Student: The target is a MoaD/ThiS family protein from Litoribacter, or possibly one domain of it. Its sequence is: MKIMAFGVIAEKLGQAELKIEQPQNISELRETLLNTYPQLASLKFTIALNKQVVSEDKAIGPDDEVALLPPFSGG

The starting binder is a 123-residue nanobody, numbered sequentially along its chain: QVQLQESGGGLVQPGGSLRLSCAASGDISNVLSVGWYRQAPGHQRELVAVKFVGGSDYYTESVKGRFTISRDNARKMVYLQMNSLKPEDTAVYYCNAYILRRVSGGLYYFDYWGQGTQVTVSS

Folding the sequences together gives this model.
Amino acid sequence: MKIMAFGVIAEKLGQAELKIEQPQNISELRETLLNTYPQLASLKFTIALNKQVVSEDKAIGPDDEVALLPPFSGG
Amino acid sequence: QVQLQESGGGLVQPGGSLRLSCAASGDISNVLSVGWYRQAPGHQRELVAVKFVGGSDYYTESVKGRFTISRDNARKMVYLQMNSLKPEDTAVYYCNAYILRRVSGGLYYFDYWGQGTQVTVSS
């Protein structure tokens, strides 16, 4: 599964796209991300599923889009 | 909504330079990133450069050291300075922005794209 990374997340990881094993839900996604990219443990990030910011543990299918968003810092 | 319009493309000799411009109009508050993609005939659209809000810039490997992305927030402009151009840089170049918006039902991000500008590097 490809994941888009934005802002300080992409900068810290040195890449704008991440690859991980297909997770079944948001909880597994967070665990897999931290195992694959340990640098994320020191970052605050929000997950977007199919372009919507999510706060609940939702199922993830193979056709879903995932993005990691930093907190917005207004100019 | 948001409209993006590219300009500055054209025909240039190998080793030459071009500066692409992208003018944004509409509500561009809460920008996550702005960037440039390109698509050559028979190829998929590929990421060229991204400027992340509050972060360092990203460049695809084939353009590092030759291209520079920049942004003028006051004028709502994004630029791509392309130096030392090569025939393999020939493509349609697209401006892109990702914007975070709160709408009915939640917080969403949206992607916006320009119409593209042709860059041709040929002897």
């Amino acid at each position: 599964m490809k994941i888009m990374a934005f802002g300080v997340i992409a900068e810290k990881l040195g890449q704008a796209e991440l690859k991980i094993e297909q997770p079944q839900n948001i909880s597994e996604l967070r665990e897999t991300l931290l195992n694959t990219y340990p640098q994320l443990a020191s970052l605050k990030f929000t997950i977007a599923l199919n372009k919507q910011v999510v706060s609940e543990d939702k199922a993830i299918g193979p056709d879903d889009e995932v993005a990691l968003l930093p907190p917005f810092s207004g100019g | 909504q948001v409209q993006l319009q590219e300009s500055g493309g054209g025909l240039v000799q190998p080793g030459g330079s071009l500066r692409l411009s992208c003018a944004a109009s509409g509500d561009i508050s809460n920008v996550l990133s702005v960037g440039w993609y390109r698509q050559a005939p028979g190829h998929q659209r590929e990421l060229v450069a991204v400027k992340f809000v509050g972060g360092s810039d990203y460049y695809t490997e084939s353009v590092k050291g030759r291209f520079t992305i920049s942004r003028d927030n006051a004028r709502k402009m994004v630029y791509l300075q392309m130096n030392s151009l090569k025939p393999e840089d020939t493509a349609v170049y697209y401006c892109n922005a990702y914007i975070l918006r709160r709408v009915s039902g939640g917080l969403y991000y949206f992607d916006y794209w320009g119409q593209g500008t042709q860059v041709t590097v040929s002897s």

Where does it sit?

Tutor: It spans the target's F6 loop, the neighbouring helix with E11, and the stretch from A48 to V53. All structures and outcomes here come from prediction, not measurement, so real binding may differ.

Student: The first step is N30F, in CDR1. N30 has no steady contact with the target.

Tutor: The ranking is essentially unchanged, so N30 stays. Phenylalanine finds no lasting partner either, and a hydrophobic ring probably adds little without a surface to cover.

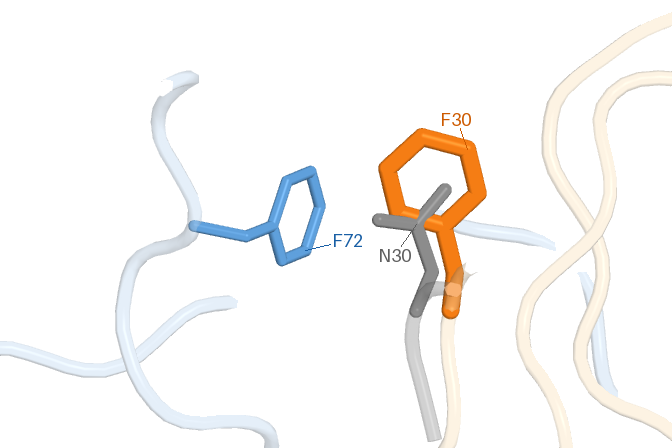
N30F near target F72, with the old side chain gray, the new one orange and the target blue. Each close-up shows one of several predicted models, with close polar atoms joined by dashes; the text follows the consensus of the predictions, so the two can differ.

Student: What about Y98V+D111E, in CDR3? Y98 rests against target M4 and F6, while D111 forms a salt bridge with target K51.

Tutor: That ranks far lower, with no reliable placement of the binder. Valine lacks the ring's reach, and glutamate moves the charge outward. Either could be responsible.

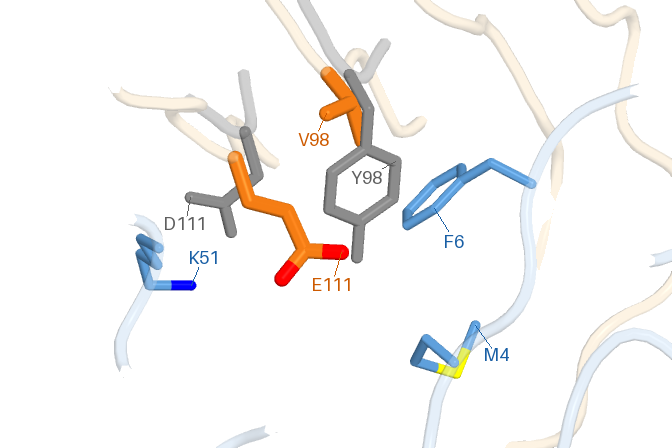
Y98V+D111E with target M4, F6 and K51.

Student: Next is G105H+D111Y. The G105 backbone hydrogen-bonds to target Q52, and D111 pairs with target K51.

Tutor: It underperforms badly in silico, and its position is uncertain. Tyrosine cannot form the salt bridge, while histidine may restrict a bend that glycine allows.

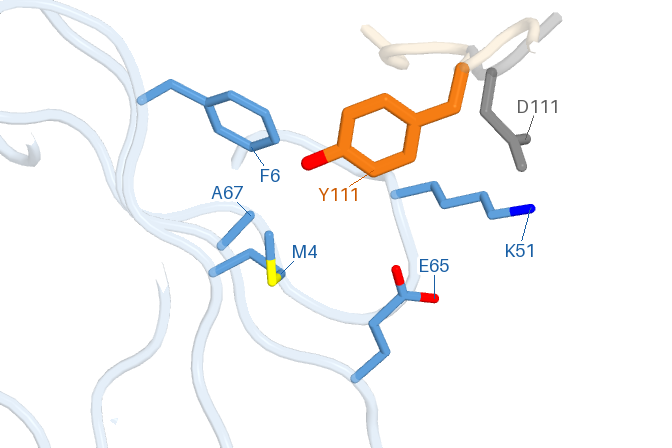
D111Y with target M4, F6, K51, E65 and A67.

Student: And G54F, at a CDR2 position without consistent target contact?

Tutor: This ranks lower. The ring only grazes target G7 and V8, perhaps too little to repay the loss of glycine's flexibility.

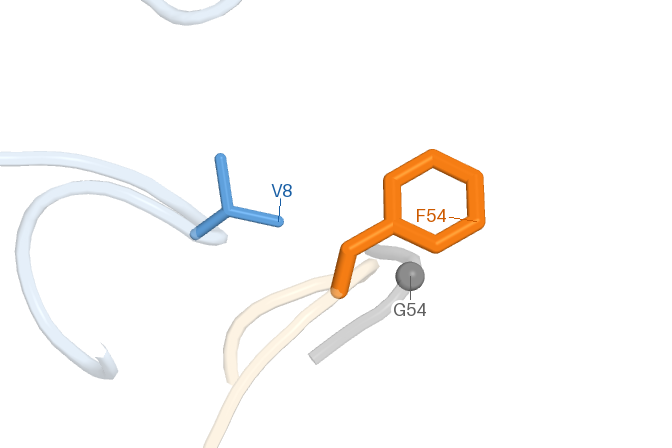
G54F beside target V8.

Student: Take V53L+Y98E. The binder's V53 has no regular partner on the target, and Y98 lies against target M4 and F6.

Tutor: The pair ranks much lower and yields no trustworthy arrangement. Putting a charge beside those nonpolar side chains is plausibly costly, though leucine may contribute too.

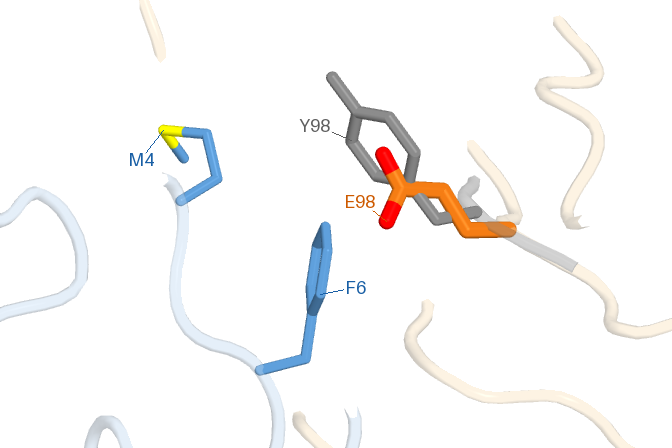
Y98E with target M4 and F6.

Student: How does N30M+S33I fare? N30 makes no lasting contact, and S33 just brushes target F6.

Tutor: It underperforms in silico, with no dependable placement. Isoleucine might crowd the space near target F6, but there are no clear contacts to confirm that.

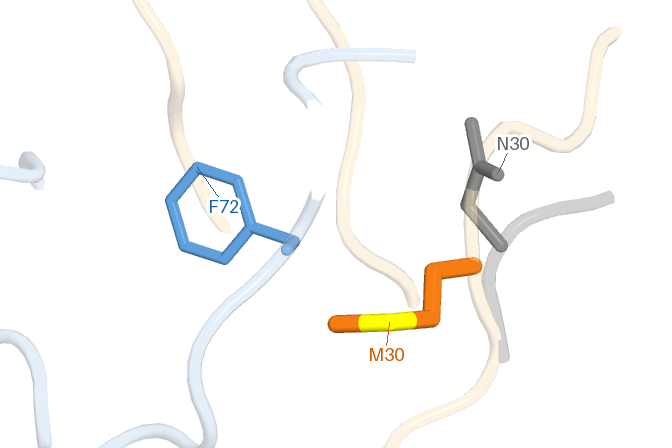
N30M near target F72.

Student: Now S56F+Y109H. S56 touches target E11 and hydrogen-bonds to it through side chain and backbone. Y109 contacts target A48, K51 and A67, and pairs backbones with K51.

Tutor: The design ranks far lower, and the prediction cannot place it confidently. Phenylalanine lacks serine's hydroxyl, and histidine is more polar than tyrosine, so both contact patches may suffer.

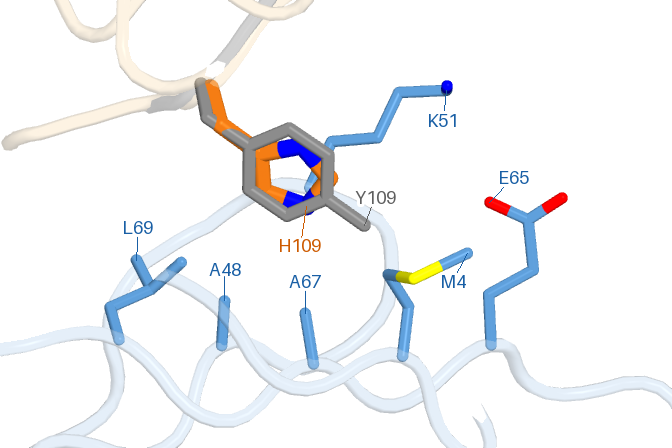
Y109H with target M4, A48, K51, E65, A67 and L69.

Student: What of G55F+Y98L? G55 is in slight contact with target E11, and Y98 leans on target M4 and F6.

Tutor: It ranks lower. The binder shifts: F55 meets target V8, but L98 has no steady contact. Binder F52 trades target A10 for P70, and binder L32 leaves target F6. Losing the Y98 ring may unsettle this cluster, though the changes aren't separated.

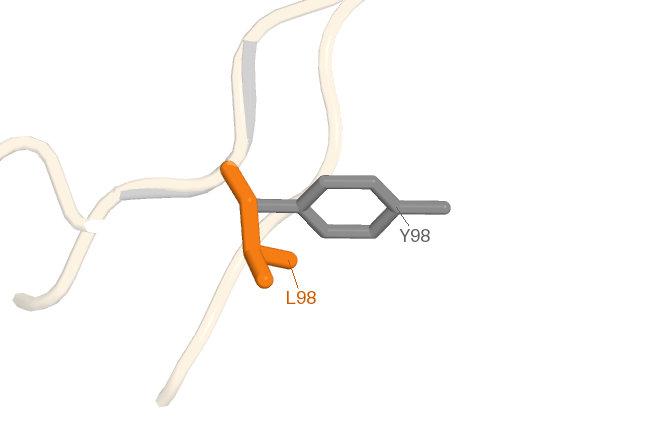
Y98L, with the old binder overlaid on the new pose and no target residue near enough to draw.

Student: Then comes Y108T+Y109M. Y108 lies against target K51 and Q52, hydrogen-bonding to Q52. Y109 covers target A48, K51 and A67, with that backbone bond to K51.

Tutor: This outperforms the start in silico and becomes the best design so far. T108 retains a hydrogen bond to target Q52. M109 keeps the old contacts and adds target F6 and L69. Elsewhere, binder S33 settles against target F6, and binder Y58 against target A16. Flexible methionine may fit this nonpolar patch better than a rigid ring, but the credit belongs to the pair.

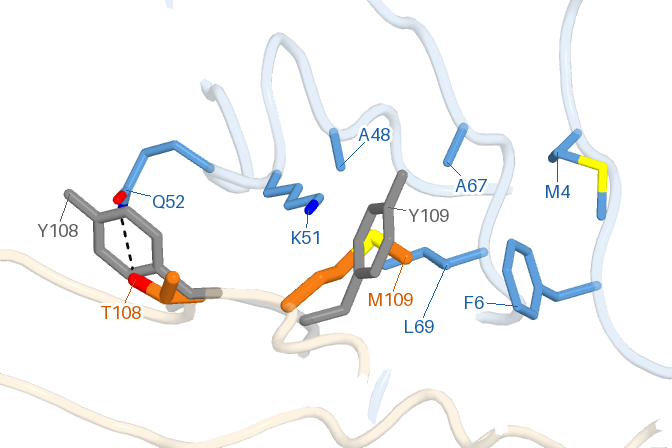
Y108T+Y109M with target M4, F6, A48, K51, Q52, A67 and L69.

Student: On that new background, what does L32V do? L32 sits against target F6.

Tutor: It ranks far below the best design so far, with no convincing placement. Valine is just one carbon smaller, which suggests that this position needs enough reach to meet the target's ring.

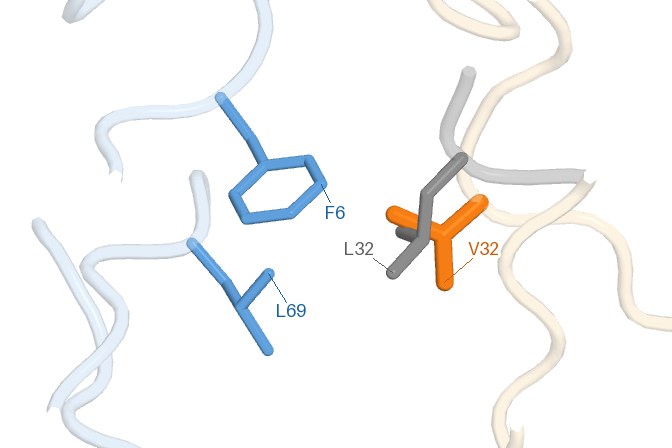
L32V with target F6 and L69.

Student: And S33W+T108D? S33 contacts target F6, and T108 hydrogen-bonds to target Q52.

Tutor: Together they rank lower. W33 spreads over target M4, F6 and A16, but D108 loses the hydrogen bond and only skims target K51 and Q52. That loss, or strain from the bulky tryptophan, may outweigh the added contact.

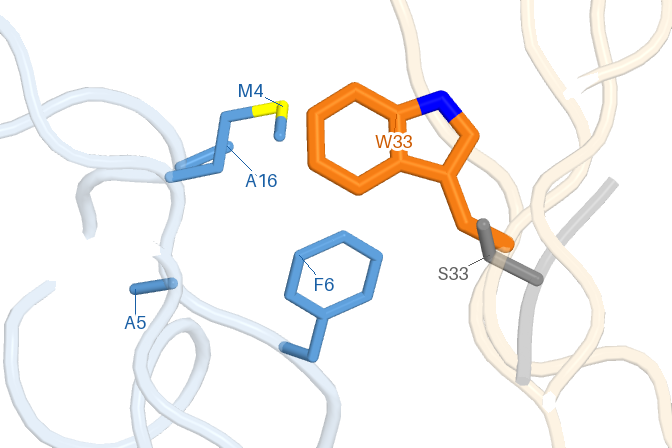
S33W with target M4, A5, F6 and A16.

Student: Next, G55Y alone. G55 lightly touches target G7 and E11.

Tutor: It ranks higher and is carried forward. Y55 lies across target G7, V8, E11 and P70, and binder S56 picks up a backbone hydrogen bond to target E11. A side chain here probably covers surface that glycine leaves bare.

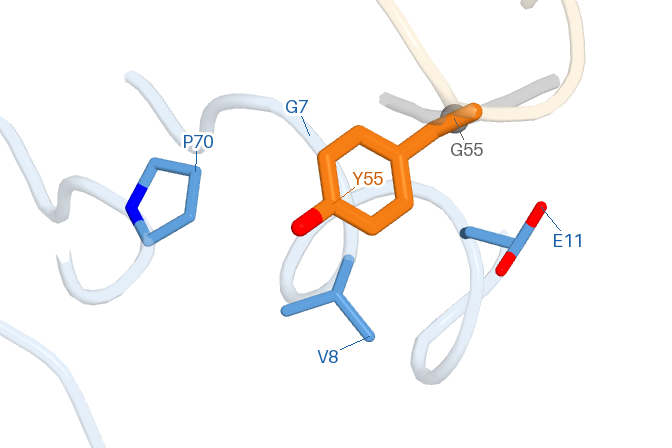
G55Y with target G7, V8, E11 and P70.

Student: What about S33D+Y58D? S33 rests on target F6, and Y58 on target G14, Q15 and A16.

Tutor: That underperforms severely in silico, leaving the binding geometry unresolved. Aspartate is costly to bury beside a phenyl ring and cannot cover a loop as tyrosine does. Both new charges might also be repelled by target E11.

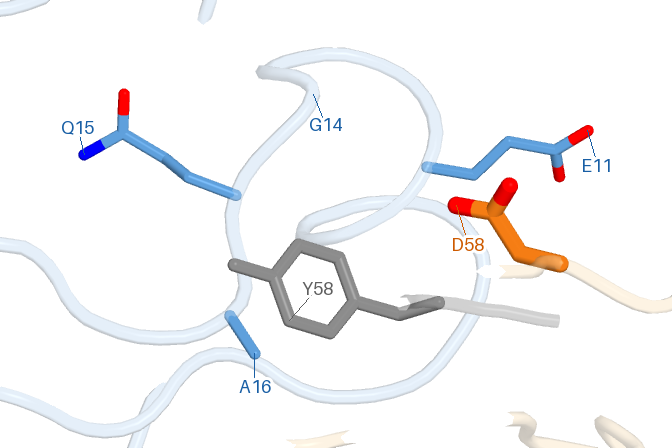
Y58D with target E11, G14, Q15 and A16.

Student: Consider S104G, where the serine has no persistent target contact.

Tutor: It ranks about level, and S104 is kept. Glycine makes no steady contact either, so this CDR3 side chain seems to matter little.

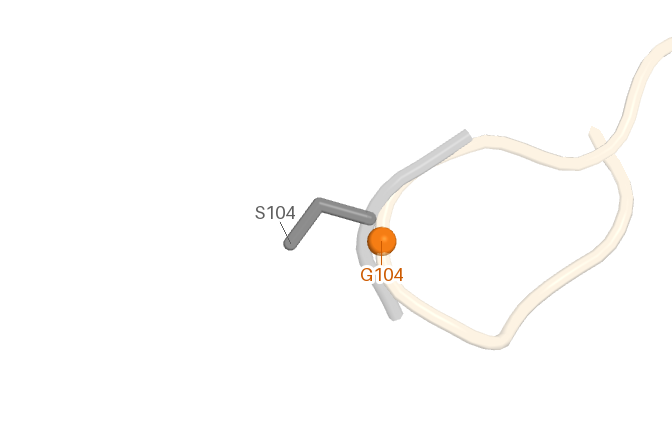
S104G, with no target residue close enough to show.

Student: How about Y55H+L100F? Y55 covers target G7, V8, E11 and P70, while L100 contacts target L69 and F72.

Tutor: The result ranks much lower. H55 gains a hydrogen bond to target E11 but loses P70. F100 adds target V53 to its contacts, while binder M109 loses target L69. The larger ring may disturb its neighbour's fit, or histidine may be too polar for its spot.

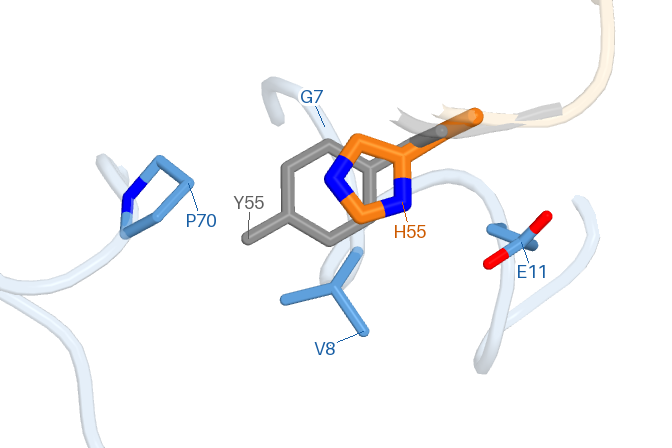
Y55H with target G7, V8, E11 and P70.

Student: Now F52M+L107Y. F52 sits on target F6, G7 and A10. L107 touches target V53 and F72, pairing backbones with V53.

Tutor: This underperforms in silico. Y107 keeps those contacts, reaches target G74 and hydrogen-bonds to the target's G75 backbone, while M52 loses target G7. Gains at a probably floppy tail may not make up for losing a flat ring.

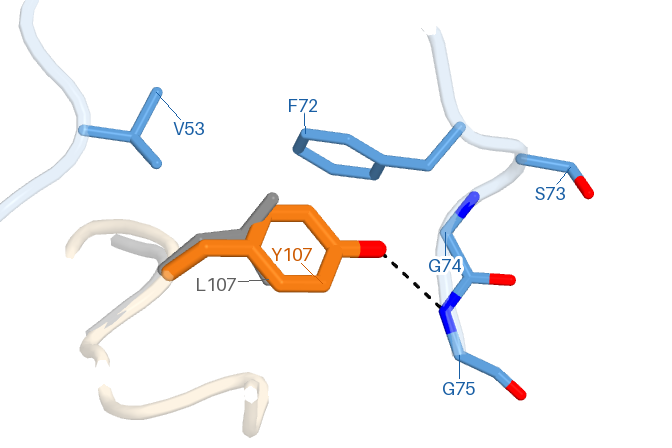
L107Y with target V53, F72, S73, G74 and G75.

Student: What happens with L32I+Y55A? L32 meets target F6, and Y55 spans target G7, V8, E11 and P70.

Tutor: It ranks higher, making it the best design so far. I32 still meets target F6 and, unlike valine, keeps leucine's size. A55 retains target G7, V8 and E11 without P70, so a large ring seems unnecessary there. The contacts don't explain the gain or show which change supplies it.

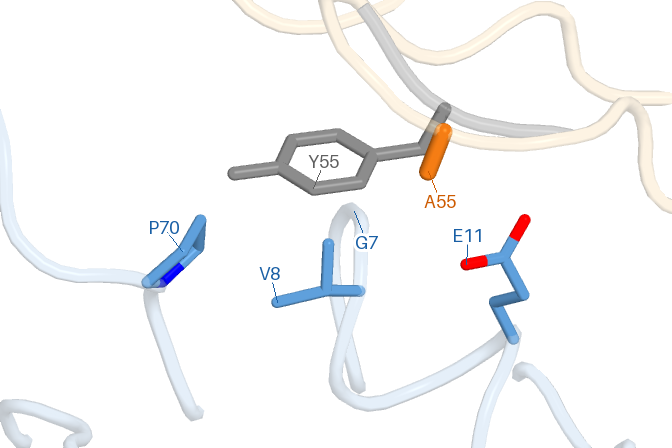
Y55A with target G7, V8, E11 and P70.

Student: And F52L+L107Y? Again, F52 contacts target F6, G7 and A10, and L107 lies on target V53 and F72, with its backbone bond to V53.

Tutor: It ranks far lower. L52 holds only target F6, and Y107 keeps leucine's contacts without adding any. Reduced coverage at position 52 is a plausible cause, but both replacements there come with L107Y, so neither is isolated.

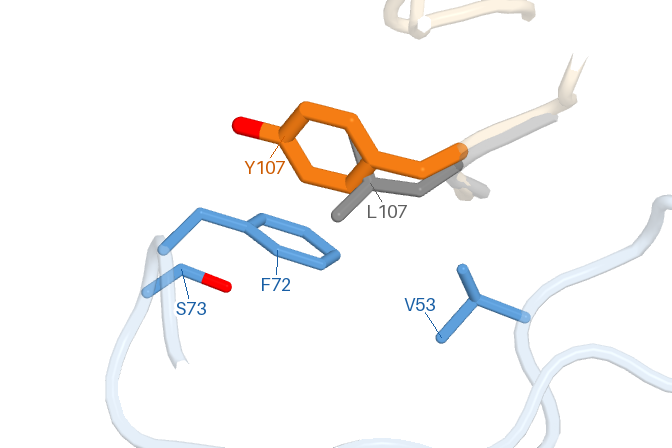
L107Y with target V53, F72 and S73.

Student: Which design is best overall?

Tutor: The one carrying L32I+G55A+Y108T+Y109M. It ranks far higher than the start, and its interface is confidently predicted. Its sequence is: QVQLQESGGGLVQPGGSLRLSCAASGDISNVISVGWYRQAPGHQRELVAVKFVGASDYYTESVKGRFTISRDNARKMVYLQMNSLKPEDTAVYYCNAYILRRVSGGLTMFDYWGQGTQVTVSS

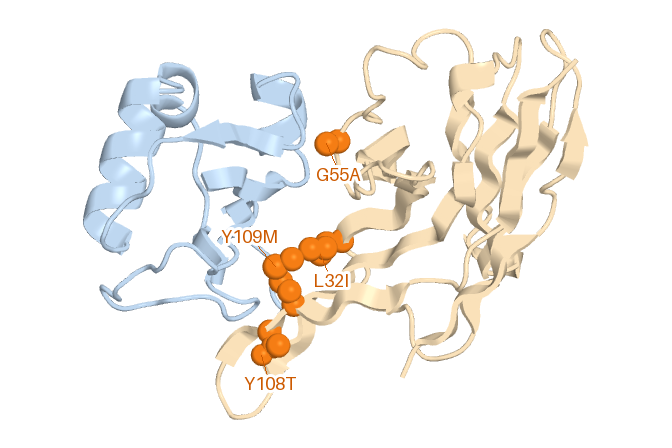
The final complex, with the target pale blue, the binder pale orange and side chains that differ from the start as orange spheres.

Student: So what does this target want from a binder?

Tutor: The predictions favor a close, mostly nonpolar fit around target F6. On the binder, that means isoleucine or leucine at 32, a small serine at 33, the rings of F52 and Y98, and methionine at 109 extending to target A48, A67 and L69. Alanine or tyrosine at 55 covers target G7 and V8, Y58 lies along target Q15 and A16, and L100 meets target L69 and F72.

They also favor keeping the polar anchors: binder S56 with target E11, T108 with target Q52, D111 with target K51, and the backbone bonds from binder L107 and M109 to target V53 and K51.

Avoid shortening binder position 32 or putting a ring at 54. With less certainty, since the evidence comes from paired changes, avoid bulk at 33, new acidic residues at 33, 58, 98 or 108, and giving up the rings at 52 and 98. Extra contact elsewhere often fails to improve the predicted ranking when an existing contact is lost.